Biochemist: The target is a cyclic nucleotide-binding protein from Weeksellaceae, possibly just one domain of it: MLRSLGVFSDFELQLFNQNTKTKTVEKNEVLLSEGEISKSIFFIKTGALFQLQKIDDEEKIIDLNIQDDWVFNFDSLTNQIPSNIIIKSFAKSEVVELKLENLHKLISISQNFLQLNKIFNSLSTKIHIYDSNLNPTEKYDYLLKNKPQIIKIFPLNMIASYLKIRQETLSRVRANVIF

The starting design is a 66-residue minibinder: MTYKERYEELFKKLKKSKYKLTKEEGKIAFKEIEKLRKEAEKEGDLEGLNMVTLYKIMVFYALKNN

Predicted starting complex, target first:
């Protein structure tokens, strides 16, 4: 977990553990409610989470998150504004919670914790899918290459929503790629 | 001076202030943050974007401490 973000001394690893909380979340448990100002970053040790937004009485998938992902609402977290998304567990999960106040504390104690900036690298897959004018086949191929466990864990309708394509389109694309 | 050294100096200044900023100092810091964000985005500097994000978070903390 922390060593994947950078080089830390044993003392710094102990500080991080002392300033985070490991907890179990049940299937469908809400980690961030709509309208709530985000105060925490989550890391998935086991299980799966997802993020959704309610638009025009529909639930749109914003992100699908698997083991070893850092999970947060970027806009709410970084601007301290009410969240327009909901973060929920897809399955019983074990997560590490890093509250913003403890992120501040860690950085104030040692500037080596500036290496935690790499937590925000987790946005790159989503940016590539949405900003690169990919057709449905290219979106699926990118997901298969970079996060194949999403395809294994989540149902077709959630994946289609995440990729912003219709479910029948995804079904055809998936059948062709497998071949 | 490297972007890493530049950000380290900003964080050192914030630490020297004991993480306490007035509302007016916060406005100045947020203008600098936006400038840094635009520079990093223009250069495709992903690490710079991440660092300015951390700095922004720390500035919010410093405003709450005042």
């Amino acid at each position: 977990m922390l060593r994947s973000l950078g080089v830390f001394s044993d003392f710094e690893l102990q500080l991080f553990n002392q300033n985070t909380k490991t907890k179990t979340v049940e299937k469908n448990e809400v980690l961030l409610s709509e309208g709530e100002i985000s105060k925490s970053i989550f890391f998935i040790k086991t299980g799966a989470l997802f993020q959704l937004q309610k638009i025009d009485d529909e639930e749109k998938i914003i992100d699908l998150n698997i083991q070893d992902d850092w999970v947060f609402n970027f806009d709410s977290l970084t601007n301290q504004i009410p969240s327009n998304i909901i973060i929920k567990s897809f399955a019983k999960s074990e997560v590490v919670e890093l509250k913003l106040e403890n992120l501040h504390k860690l950085i104030s104690i040692s500037q080596n914790f500036l290496q935690l900036n790499k937590i925000f690298n987790s946005l790159s897959t989503k940016i590539h899918i949405y900003d690169s004018n990919l057709n449905p086949t290219e979106k699926y191929d990118y997901l298969l290459k970079n996060k194949p466990q999403i395809i294994k864990i989540f149902p077709l309708n959630m994946i289609a929503s995440y990729l912003k394509i219709r479910q029948e389109t995804l079904s055809r694309v998936r059948a062709n790629v497998i071949f | 001076m490297t972007y890493k050294e530049r950000y380290e100096e900003l964080f050192k200044k914030l630490k020297k202030s004991k993480y306490k900023l007035t509302k007016e100092e916060g406005k100045i810091a947020f203008k600098e943050i936006e400038k840094l964000r635009k520079e990093a985005e223009k250069e495709g500097d992903l690490e710079g974007l991440n660092m300015v994000t951390l700095y922004k978070i720390m500035v919010f903390y410093a405003l709450k401490n005042n």

How does it sit?

Structural biologist: The structures are computed, so every effect on binding is a prediction, not a measurement. The binder leans mainly on its third helix. There, L54 nestles among target L103, I107, L114, N117 and F120, flanked by binder M51, T53, I57 and M58. Binder N50 and K56 hydrogen-bond to target N121 and N79, respectively.

Biochemist: That is our first working design, then. Imagine a candidate differing only by Y19F. How does its affinity compare?

Structural biologist: Comparable, by prediction. This loop residue loses its hydroxyl, still rests against target S108 and also reaches H104. The ring seems sufficient in this pose, and Y19 stays.

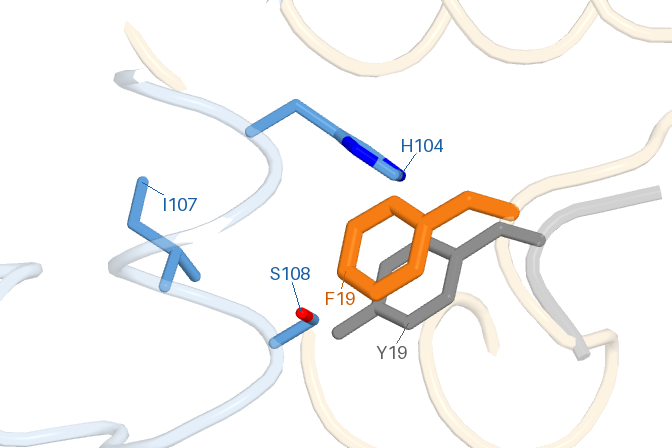
Y19F is shown with the old side chain gray, the new one orange, and target H104, I107 and S108 blue. Here and below, any dashes link polar atoms that lie close in one sampled model; only those that persist from model to model count as bonds in the text.

Biochemist: How does F60V change affinity?

Structural biologist: It is predicted to leave it about unchanged. On helix 3, F60 lies against target N79 and Q80, while valine keeps only Q80. The large ring appears dispensable, but nothing is carried forward.

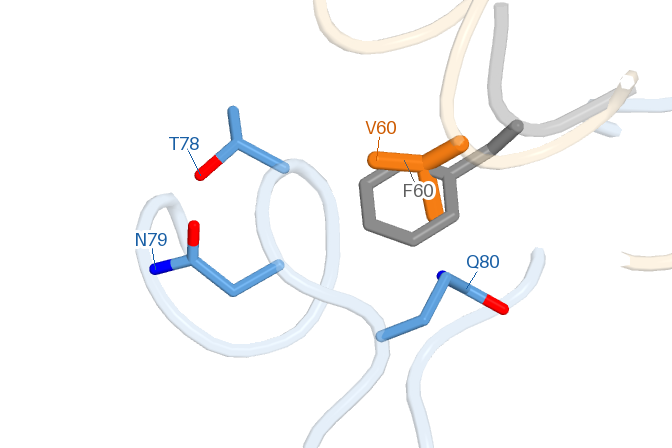
F60V is shown beside target T78, N79 and Q80.

Biochemist: Would a candidate with E8D and E47A be a worse binder or a better one?

Structural biologist: Worse, as modelled. On helix 1, E8 grazes target Q111, and the shorter aspartate has no lasting contact. Position 47, on helix 3, brushes target N117 either way. Such faint contacts neither explain the loss nor single out a replacement.

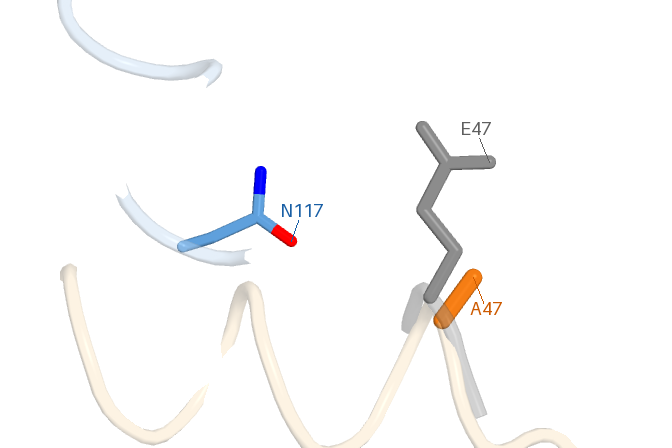
E47A is shown near target N117.

Biochemist: Where does F11Q rank against the working design?

Structural biologist: Level with it in predicted binding. Glutamine gives up the ring's hydrophobic contact from helix 1 to target L114. Binder Y55 now meets L114, and binder K15 and Y19 gain contacts, which may compensate. F11 remains.

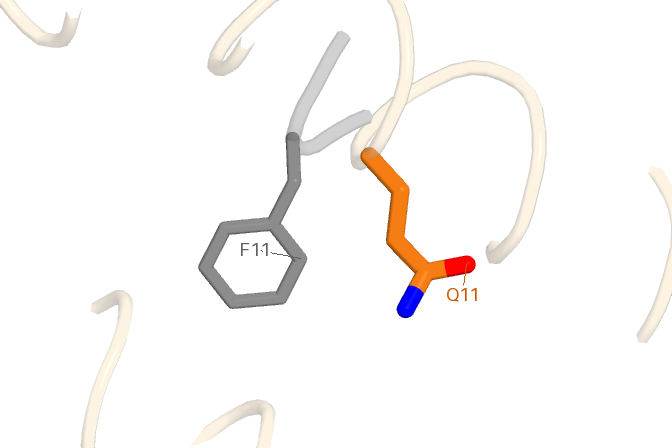
F11Q is shown with the old binder laid onto the new pose.

Biochemist: Suppose the only difference is K15Q.

Structural biologist: Expect roughly the same affinity. K15, on helix 1, has no stable target partner, whereas glutamine touches target S108 and hydrogen-bonds to its backbone. That bond may only repay the cost of displacing water, and the replacement isn't kept.

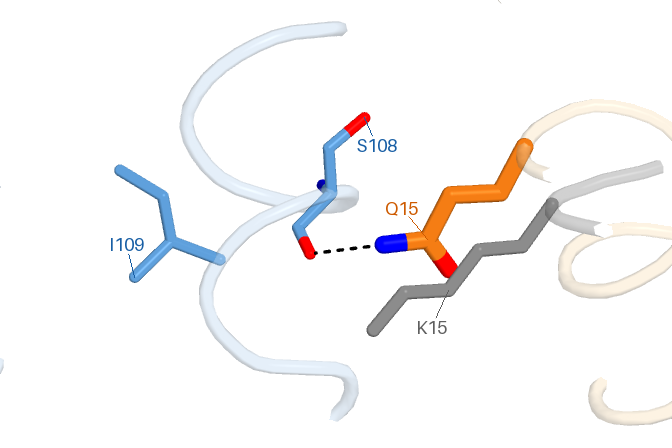
K15Q is shown with target S108 and I109.

Biochemist: What do E8L and E47K together do to affinity?

Structural biologist: Probably little, the prediction says. L8 skims target Q111, as the glutamate does, and also L114, while K47 stays at the fringe of target N117. Even a charge reversal seems tolerated in this pairing. The working design stands.

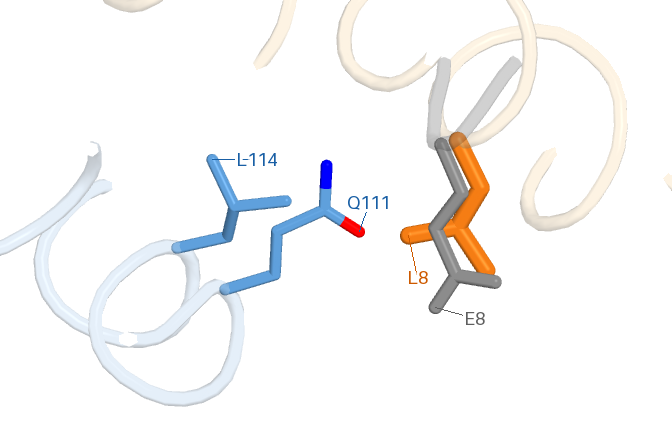
E8L is shown near target Q111 and L114.

Biochemist: Would K12V help or hurt binding?

Structural biologist: Neither, as computed. Lysine and valine at this helix 1 position both make only glancing contact with target Q111, so valine presumably has little to bury against. K12 stays.

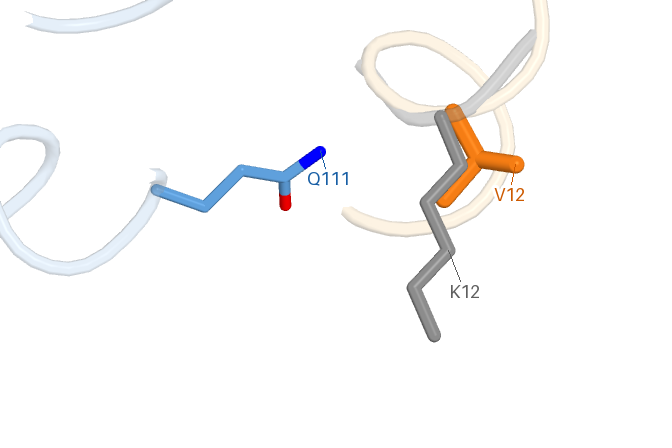
K12V is shown beside target Q111.

Biochemist: How does a candidate with E47L and F60T rank?

Structural biologist: Below the working design in predicted binding. T60 keeps the ring's contacts with target N79 and Q80 and adds a hydrogen bond to the T78 backbone, while position 47 still hardly reaches target N117. The contacts don't account for the drop, and neither replacement is isolated.

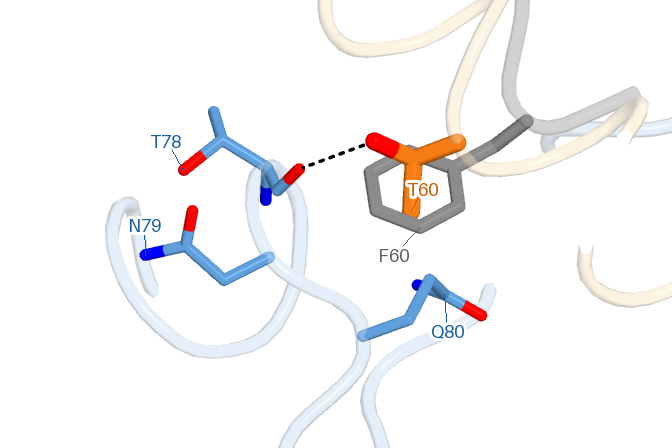
F60T is shown with target T78, N79 and Q80.

Biochemist: Picture a version with L46Q and T53A. How does it compare?

Structural biologist: Its predicted affinity is higher, and it becomes the working design. Both positions are on helix 3. Residue 46 only brushes target N121 before and after. Alanine keeps threonine's contacts with target F74 and F120, and binder I57 gains target L77. A smaller side chain without a hydroxyl may suit those aromatic rings, though either replacement could be responsible.

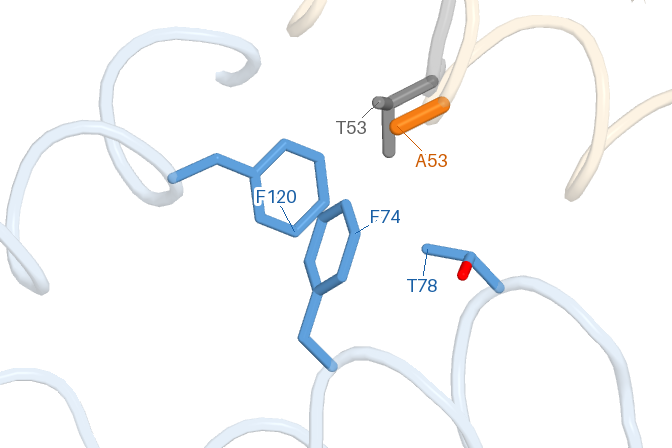
T53A is shown with target F74, T78 and F120.

Biochemist: From there, how does A53G affect affinity?

Structural biologist: It is predicted to raise it, so glycine is carried forward. Alanine's packing against target F74 and F120 gives way to faint contact with F74 and T78. Elsewhere, binder Y19 and the F11 backbone gain hydrogen bonds to target Q111, and binder Q46 meets target S124, although some packing is lost, including binder L54 against target L103. Removing the methyl may let the binder settle differently, outweighing glycine's usual cost in a helix.

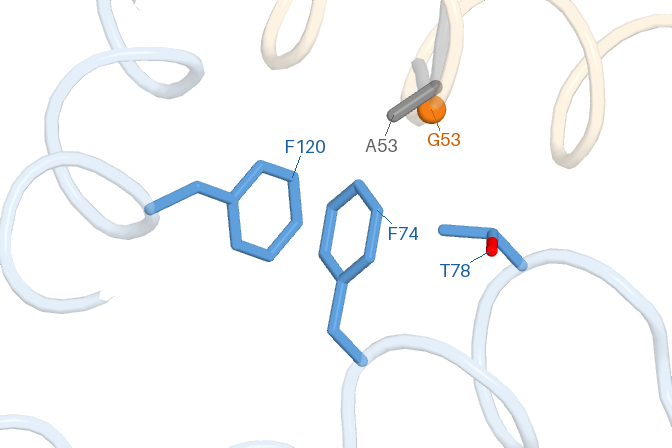
A53G is shown with target F74, T78 and F120.

Biochemist: Would K15R plus Y19F bind worse or better?

Structural biologist: Worse, by prediction. Arginine trades lysine's slight touch on target Q111 for a hydrogen bond to the I107 backbone. F19 still meets target S108, but both hydrogen bonds to Q111, from binder Y19 and F11, disappear. The tyrosine hydroxyl now has a partner it lacks in the starting design, which could explain why Y19F is harmless there. K15R may contribute too.

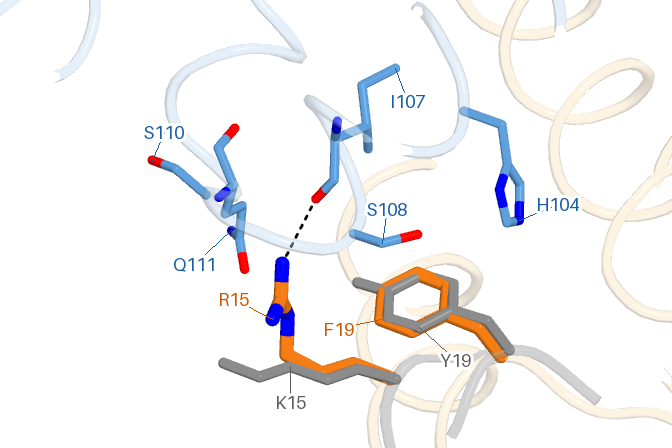
Y19F and K15R are shown with target H104, I107, S108, S110 and Q111.

Biochemist: And where does K12E with Y19F rank?

Structural biologist: Below the working design in computed binding. E12 grazes target Q111, where lysine has no steady contact. F19 keeps target S108, and the same two bonds to Q111 vanish. That points toward the shared Y19F, without isolating it in this working design.

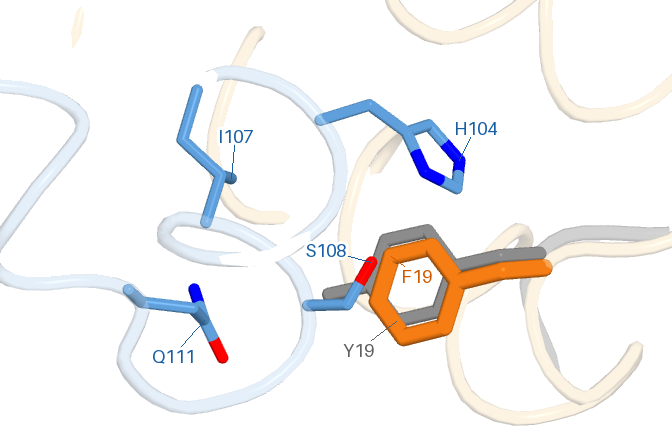
Y19F is shown with target H104, I107, S108 and Q111.

Biochemist: Imagine I57Q alone. How does affinity compare?

Structural biologist: It is predicted to be higher, making this the working design. Isoleucine rests against target T78 and L100. Glutamine keeps both contacts and adds hydrogen bonds to the target's L77 and T78 backbones and to H104, which its own backbone also bonds. The amide seems to satisfy polar groups that a hydrocarbon cannot.

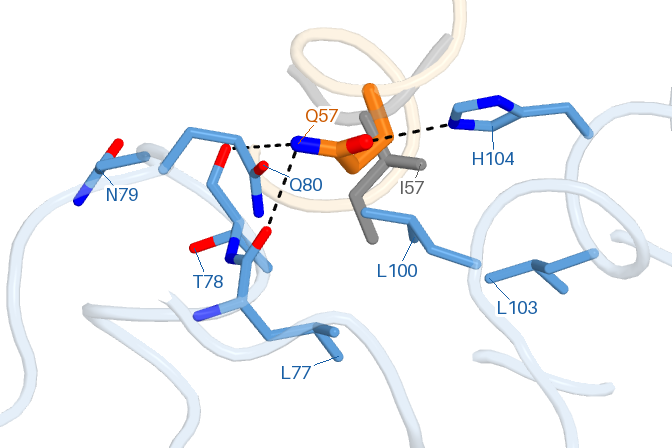
I57Q is shown among target residues including L77, T78, L100 and H104.

Biochemist: What does N50G do to affinity?

Structural biologist: It lowers it sharply in the prediction. N50 lies against target N117 and F120 and hydrogen-bonds to N121 and to both the side chain and backbone of N117. Glycine scarcely reaches any of them, and binder M51 loses target L114. Losing that network probably explains the fall, perhaps along with a less stable helix.

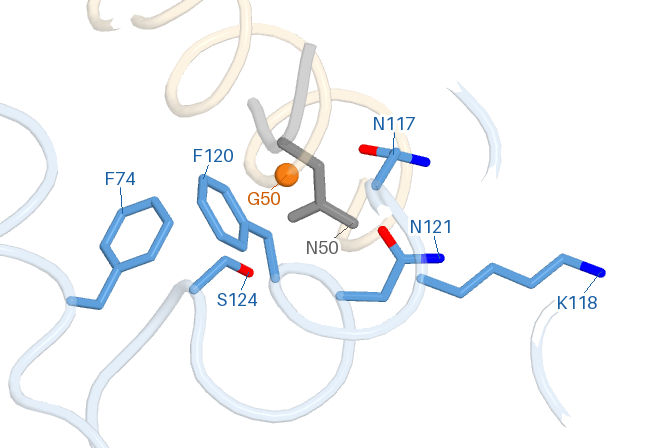
N50G is shown among target residues including N117, F120 and N121.

Biochemist: Would L49A weaken or strengthen the binder's hold on the target?

Structural biologist: Weaken it greatly, as modelled. L49, on helix 3, only skims target F74, and alanine makes no lasting contact, which hardly explains so large an effect. The bonds from binder F11 and Y19 to target Q111 also go, although binder K15 gains one. Leucine may support the binder's fold or pose, but that is an inference.

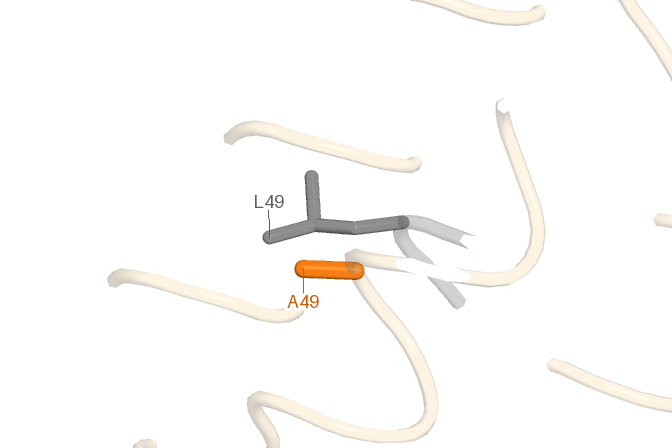
L49A is shown with no target residue close enough to be drawn.

Biochemist: Which design comes out best overall?

Structural biologist: The one carrying L46Q, T53G and I57Q, which is predicted to bind far better than the start: MTYKERYEELFKKLKKSKYKLTKEEGKIAFKEIEKLRKEAEKEGDQEGLNMVGLYKQMVFYALKNN

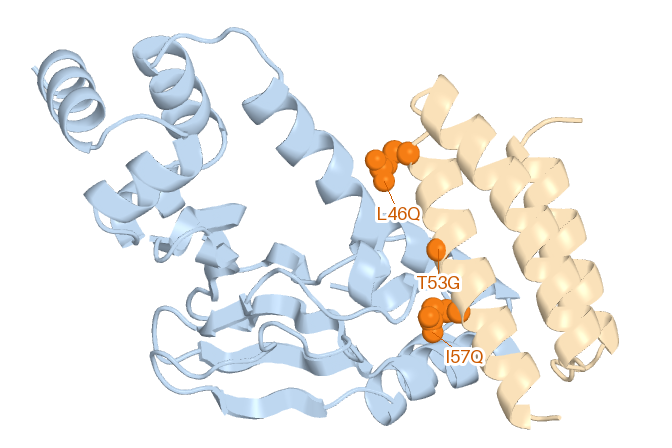
The final complex is shown with the target pale blue, the binder pale orange, and side chains that differ from the start as orange spheres.

Biochemist: So what does this target want from a binder?

Structural biologist: The predictions favor a helix with a hydrophobic middle, binder M51, L54 and M58, covering target I107, L114 and F120, and an amide on either side. Binder N50 bonds to target N117 and N121, and binder Q57 to target L77, T78 and H104. Between the amides, glycine fares best of the residues tried at 53. Binder K56 and Y61 add contacts with target N79 and H104, respectively.

They also favor keeping leucine at binder position 49 and, probably, tyrosine at 19 once it can reach target Q111. Avoid trimming N50 or L49, and don't count on one extra hydrogen bond at the edge, since the candidates adding one at binder position 15 or 60 bring no predicted gain.